# Fitting a nanobody to a GST N-terminal domain

A protein surface built from helices, strands and loops presents hydrocarbon, polar groups and charges side by side, and a partner must repay the cost of displacing water from whatever it covers. Here that problem was posed to a nanobody by a GST N-terminal domain-containing protein from Gammaproteobacteria.

Target: MSAKNLNDVQLYYFNTCPYCIKVLLSIKMMGLEFEHKNIHSSEIYKDELIEGGGKKQVPCLRIEENDSVRWLYESSDIIDYLQQRKG

Starting nanobody: QVQLQESGGGLVQPGGSLRLSCAASGFTSGDYVDNWVRQAPGEGREWVSSIDSGGGSTYYADSVKGRFTIARDNVKNTLYLLMDSLKSDDTAVYYCARLWYDYYTPNRVSVSWGQGTQVTVSS

Predicted starting complex, target first:
């Protein structure tokens, strides 16, 4: 049984963030695979989050929608979005 | 790769207590977070509690705060869930899960799951 790969989303997080842990486990329980960007390991990822999302707050999901990018904060909203993408 | 094995489940009356154990064997490089997750009949898996590898930070779902305690014995590499004041809606299969990553490849996050242990709260 293979995971469902998503190419249009990325999760910004860091390892010891409690809301990030909840989101990461939810992603694995849903069987989803997509890129995760650790903002403590890379200044590039931190800069992307601040410039794109407008604040250095995690967890945050970057969502590519047609010709635009949506930055979704709040762990519960992220989980609800991913549940819909799971199908 | 780390292997996880839960134990300590069983049948208990409402208001009762149980202690679940999760023995970890094998190698985990880098930092990790250990977790308890449960699945009631006919439902999806629900996160219950987490503890970091150092044991200093613990986290709980609102539904279990004040009743459940997560702990880890790093010498024995064993995760515990102490469950008090059990209710019928705590009936579920309880899984332990280890979430880990490599410092040098930060885009990699991995999970290992145990097989689960049944907890039944019934009068």
């Amino acid at each position: 049984m293979s995971a469902k790969n998503l190419n249009d989303v990325q999760l910004y997080y860091f390892n010891t963030c409690p809301y990030c842990i909840k989101v990461l486990l939810s992603i694995k329980m849903m069987g989803l695979e997509f890129e995760h960007k650790n903002i403590h390991s890379s200044e590039i990822y931190k800069d992307e989050l601040i410039e794109g999302g407008g604040k250095k707050q995690v967890p945050c999901l970057r969502i590519e929608e047609n010709d635009s990018v949506r930055w979704l904060y709040e762990s519960s909203d992220i989980i609800d979005y991913l549940q819909q993408r799971k199908g | 790769q780390v292997q996880l094995q839960e134990s300590g489940g069983g049948l208990v009356q409402p208001g009762g207590s149980l202690r679940l154990s999760c023995a970890a064997s094998g190698f985990t490089s880098g930092d990790y977070v250990d977790n308890w997750v449960r699945q009631a009949p006919g439902e999806g898996r629900e996160w219950v509690s987490s503890i970091d590898s150092g044991g200093g930070s613990t986290y709980y779902a609102d539904s279990v705060k004040g009743r459940f305690t997560i702990a880890r014995d790093n010498v024995k590499n064993t995760l515990y869930l102490l469950m008090d004041s059990l209710k019928s809606d705590d009936t579920a299969v309880y899984y332990c899960a280890r979430l880990w990553y490599d410092y040098y490849t930060p885009n990699r996050v991995s999970v290992s799951w145990g097989q689960g242990t049944q907890v039944t709260v019934s009068s």

All structures, and the effect of every change, were predicted by computation rather than measured. Numbering is sequential along each chain, and "position" always refers to the binder. Each design was made from the template, the best sequence so far, initially the starting nanobody.

## Design 1

The predicted outcome of L to E at position 99 and V to E at position 109 was a large loss of target engagement. In CDR3, L99 had rested on target L24 and L25, and V109 on target Y13, L24 and H36. No reliable pose emerged, plausibly because burying carboxylates against this largely nonpolar surface was costly.

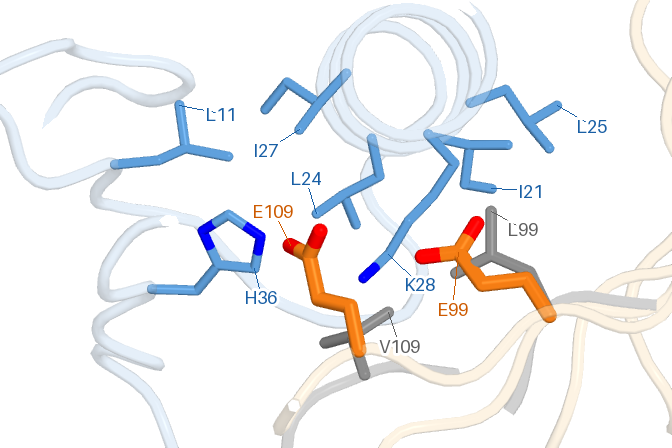
L to E at position 99 and V to E at position 109, overlaid on the template's pose near target L24, L25 and H36, with old side chains gray, new ones orange and target residues blue. Only one of the repeated predictions is pictured each time, with dashes for its possible hydrogen bonds; the text counts only contacts that most of the models share.

## Design 2

With S to P at position 50 and L to Y at position 99, modelled association was strongly disfavored relative to the template. Binder S50, in CDR2, had only grazed target I21. The complex was uncertain; proline may have strained the backbone, or tyrosine's hydroxyl may have suited the target leucines poorly.

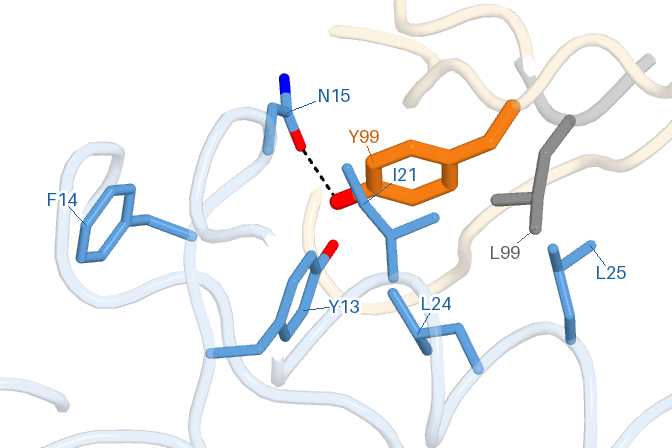
L to Y at position 99, near target I21, L24 and L25.

## Design 3

V to I at position 33 and L to S at position 99 seemed to disfavor predicted complex formation sharply. Binder V33, in CDR1, had touched target I21. No dependable pose remained. Serine probably covered the target leucines inadequately, although its effect was not isolated.

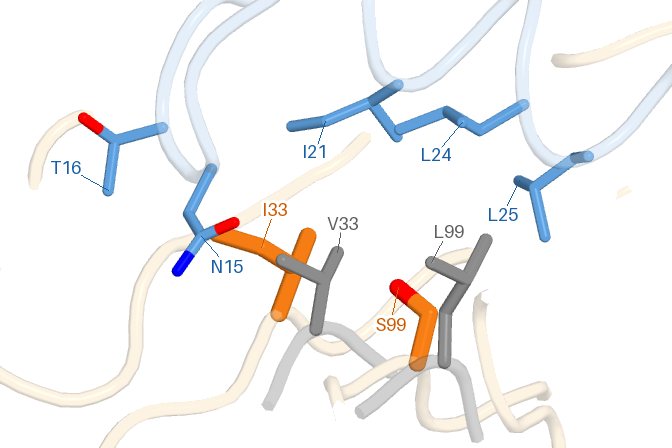
V to I at position 33 and L to S at position 99, near target I21, L24 and L25.

## Design 4

The computed outcome of Y to M at position 59 and V to Q at position 111 was a large loss. Binder Y59 (CDR2) had lain against target P18, and binder V111 (CDR3) against target K28. Without a trustworthy new pose, the cause stayed open.

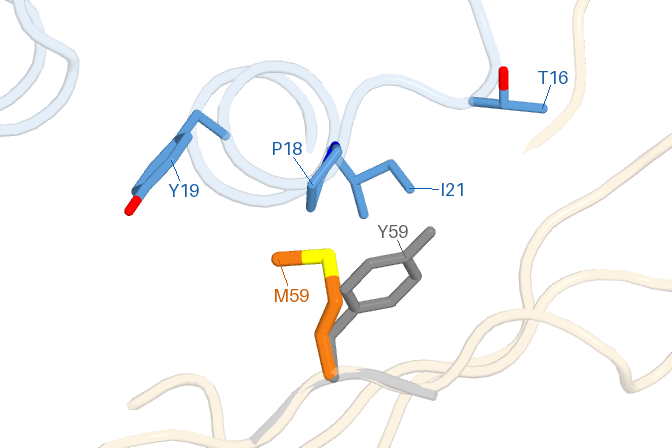
Y to M at position 59, overlaid on the template's pose near target T16, P18 and I21.

## Design 5

For the binder carrying V to Y at position 109 and V to Q at position 111, predicted association was strongly disfavored. Both valines had adjoined target K28, binder V109 through a backbone hydrogen bond. The nanobody could not be placed reliably. Glutamine, shared with design 4, was suspect, but so was tyrosine's bulk.

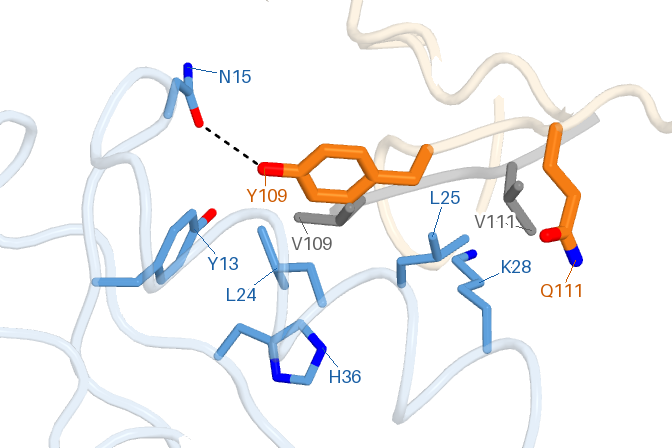
V to Y at position 109 and V to Q at position 111, near target Y13, L24 and K28.

## Design 6

V to F at position 33 and L to F at position 99 seemed to leave modelled complex formation about the same. Both rings reached target I21, and binder F99 retained target L24. The pose shifted, drawing binder V109 off target Y13 and H36 while binder V111 gained target L25. Gains apparently offset losses, and the template was retained.

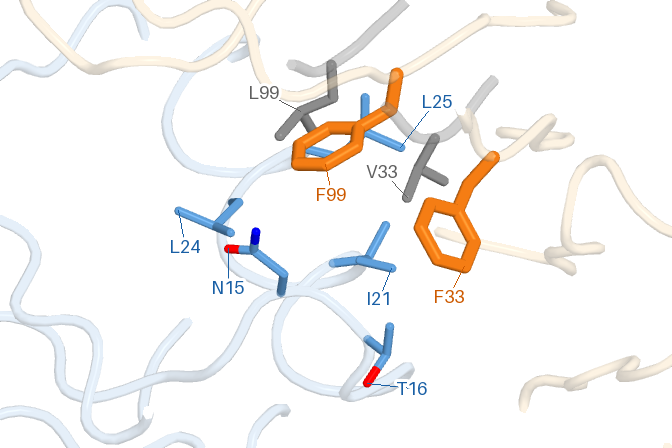
V to F at position 33 and L to F at position 99, near target I21, L24 and L25.

## Design 7

The predicted result of V to Y at position 33 and N to W at position 35 was a large loss. These CDR1 positions had met target I21 and L25, respectively. No credible arrangement emerged, perhaps because two large rings crowded the helix.

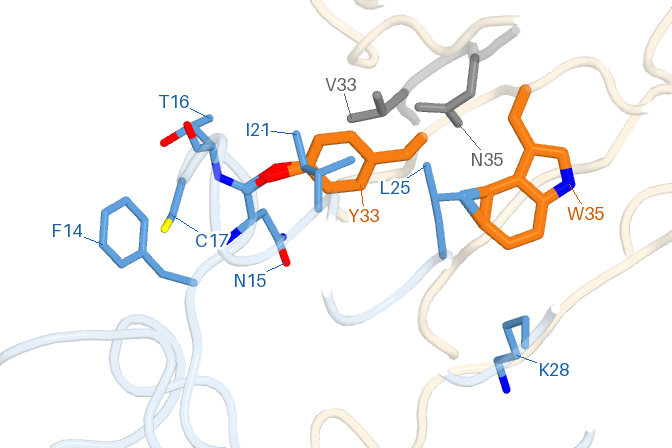
V to Y at position 33 and N to W at position 35, near target I21 and L25.

## Design 8

With S to G at position 50 and Y to R at position 59, computed association was disfavored. The pose was unresolved. Glycine may have loosened CDR2 beside target I21, while arginine removed the ring that had covered target P18.

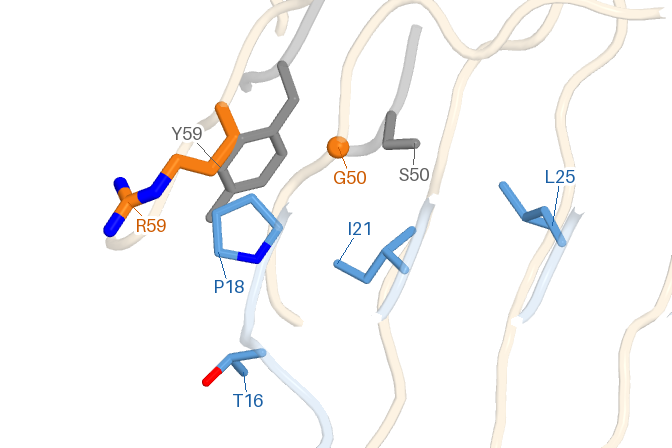
S to G at position 50 and Y to R at position 59, near target P18 and I21.

## Design 9

Relative to the template, Y to R at position 59 and V to I at position 111 seemed to disfavor predicted complex formation. The new side chains still met target P18 and K28, respectively, but binder N107 lost its hydrogen bond to target Y45. Keeping the same neighbors apparently did not ensure the same fit.

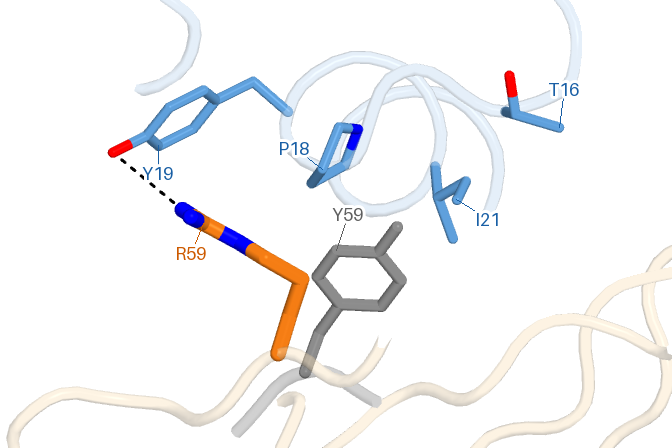
Y to R at position 59, near target T16, P18 and Y19.

## Design 10

The predicted outcome of Y to N at position 101 and V to A at position 111 was improved engagement. Binder Y101 had leaned on target N15; asparagine instead hydrogen-bonded to target Y13, while alanine still touched target K28. Binder V33 left target I21, but binder Y59, R108 and W113 gained target T16, F34 and L25, respectively. Smaller side chains may have allowed closer seating. This design became the template.

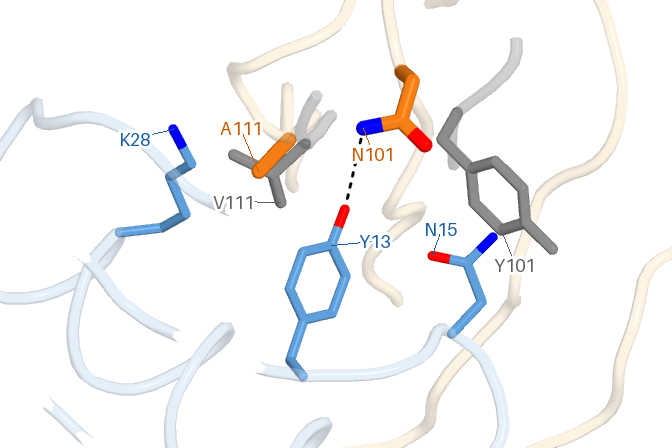
Y to N at position 101 and V to A at position 111, near target Y13, N15 and K28.

## Design 11

For the binder carrying S to K at position 57 and Y to M at position 59, modelled association was favored over the template. Lysine reached target T16, whereas serine had lacked a steady partner. Methionine gave up tyrosine's hydrogen bond to the target T16 backbone, kept packing against target T16 and P18, and added I21. Its flexible, nonpolar chain plausibly suited this end of the helix. Both changes were carried forward.

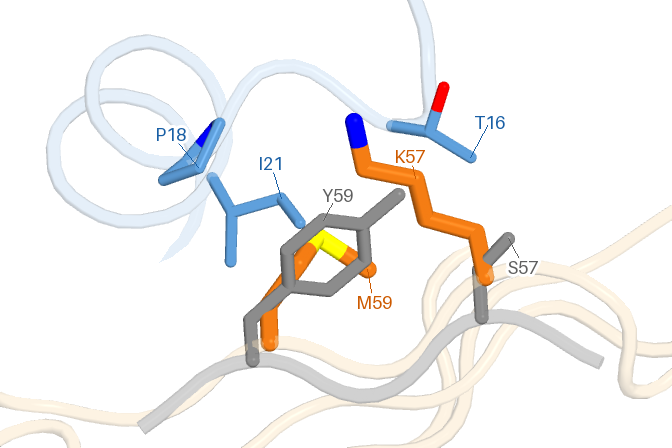
S to K at position 57 and Y to M at position 59, near target T16, P18 and I21.

## Design 12

N to F at position 101 and Y to G at position 104 seemed to favor predicted complex formation. Phenylalanine replaced the hydrogen bond to target Y13 with packing against target Y13 and N15. Position 104, previously without a steady contact, brushed target Y45. Binder N107 left target E35, but binder Y103 now hydrogen-bonded to target N15 and lay against N38 and S41. Glycine may have let CDR3 bend to present that tyrosine. Both changes entered the template.

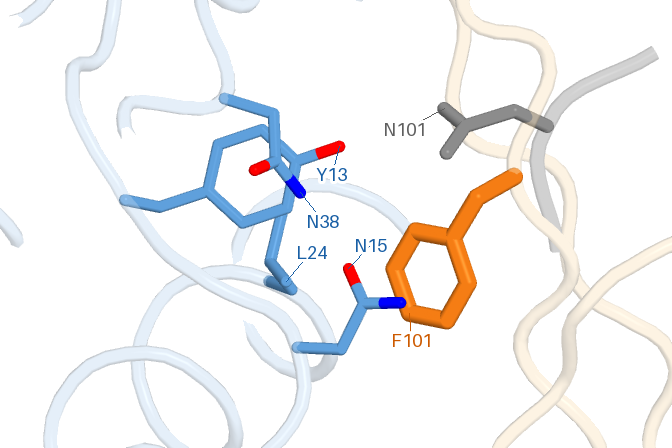
N to F at position 101, near target Y13 and N15.

## Design 13

The computed outcome of L to W at position 99 and R to K at position 108 was a large loss, with no reliable pose. Binder R108 had only skimmed target E33, so the likelier cause was an indole too large for leucine's place against target L24 and L25.

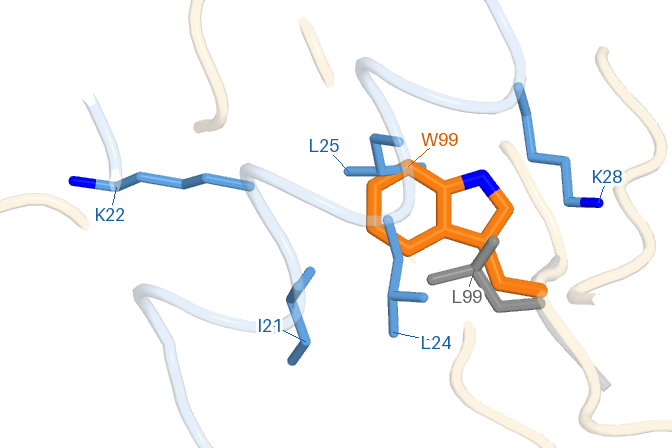
L to W at position 99, overlaid on the template's pose near target I21, L24 and L25.

## Design 14

With Y to V at position 103 and A to Y at position 111, predicted association was strongly disfavored. Valine lost hold of target N15, N38 and S41. The new tyrosine kept target K28, reached L25 and hydrogen-bonded to the L24 backbone, but binder D52 and K57 left target T16. New contacts along the helix apparently failed to compensate.

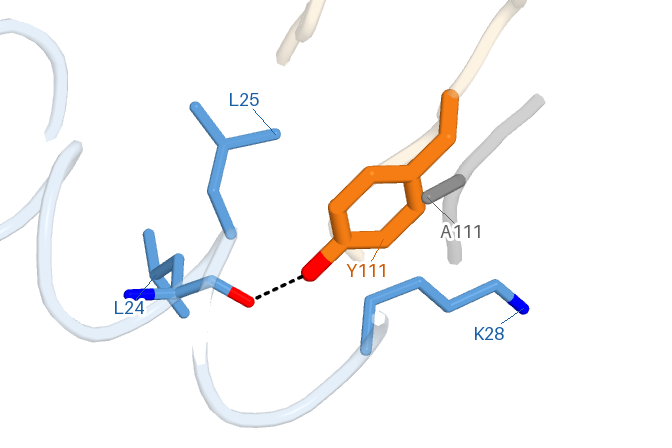
A to Y at position 111, near target L24, L25 and K28.

## Design 15

Y to Q at position 103 and N to Y at position 107 seemed to disfavor modelled complex formation greatly. Glutamine, although polar, kept none of binder Y103's contacts. Binder N107 had packed against target H36 and hydrogen-bonded to the target N38 backbone; tyrosine made only a main-chain hydrogen bond with target H36. Either loss could have mattered.

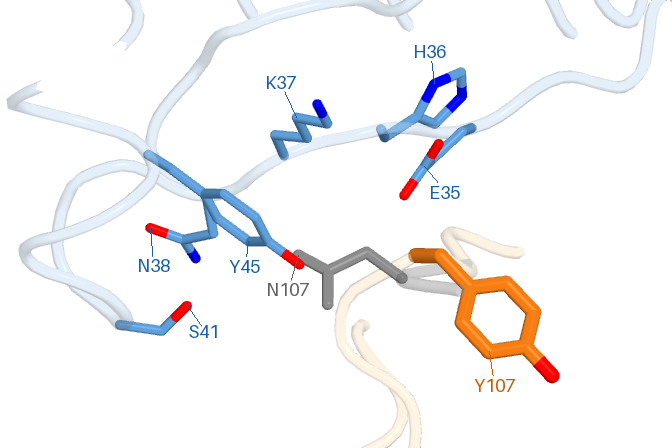
N to Y at position 107, near target H36, K37 and N38.

## Design 16

The predicted outcome of F to Y at position 101 and A to G at position 111 was a loss. Tyrosine preserved the packing against target Y13 and N15, whereas glycine scarcely reached target K28. Alanine's methyl group may have been missed, though a cost from the added hydroxyl could not be excluded.

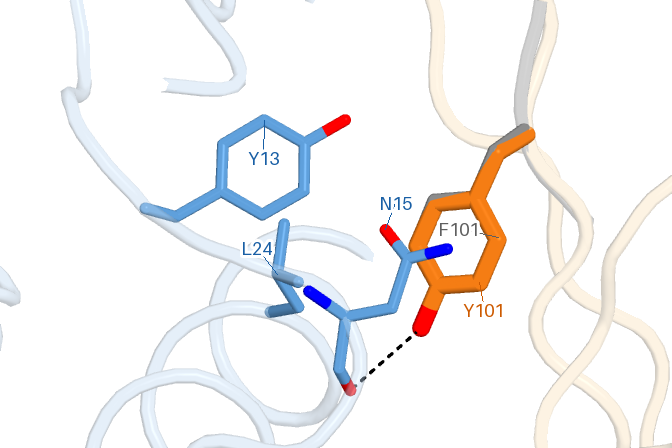
F to Y at position 101, near target Y13, N15 and L24.

## Design 17

With Y to K at position 103 and N to S at position 107, computed association was disfavored. Lysine found no steady partner, and serine made only a main-chain hydrogen bond with target H36. Binder L99 also lost target L24, and binder V109 its packing against target Y13 and K28, suggesting that CDR3's contacts depended on one another.

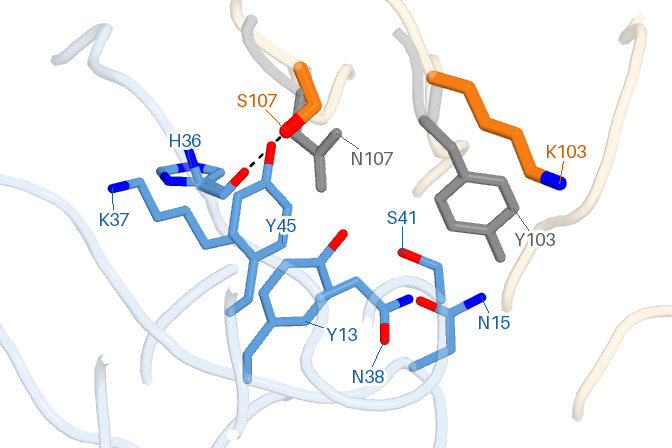
Y to K at position 103 and N to S at position 107, near target N15, H36 and N38.

## What the target asked of a binder

Design 12 was best overall, with predicted engagement far better than at the start. It carried K57, M59, F101, G104 and A111.

Final nanobody: QVQLQESGGGLVQPGGSLRLSCAASGFTSGDYVDNWVRQAPGEGREWVSSIDSGGGKTMYADSVKGRFTIARDNVKNTLYLLMDSLKSDDTAVYYCARLWFDYGTPNRVSASWGQGTQVTVSS

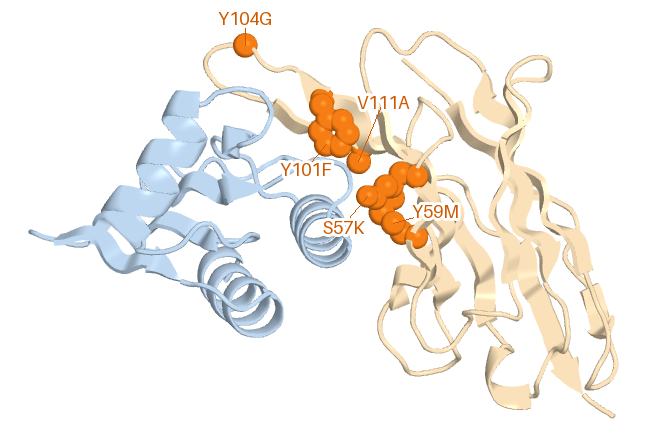
The final complex, with the target pale blue, the binder pale orange and side chains that differ from the start as orange spheres.

The predictions favored moderately sized nonpolar side chains over the target helix: binder L99 on target L24 and L25, binder V109 among target Y13, L24, K28 and H36, and binder M59 on target P18 and I21. Framework W47 and W113 extended this cover, and a small alanine at position 111 met target K28.

Along the target's loops and strands, they favored aromatic rings at positions 101 and 103, hydrogen bonds from binder Y103 and N107, and a long side chain at position 57 reaching target T16.

They disfavored designs with polar, charged or very large residues at position 99, glutamate or tyrosine at 109, glycine or bulky residues at 111, or no ring at 103. Because changes came in pairs, these preferences remained inferences: M59 appeared in both a large loss and an improvement.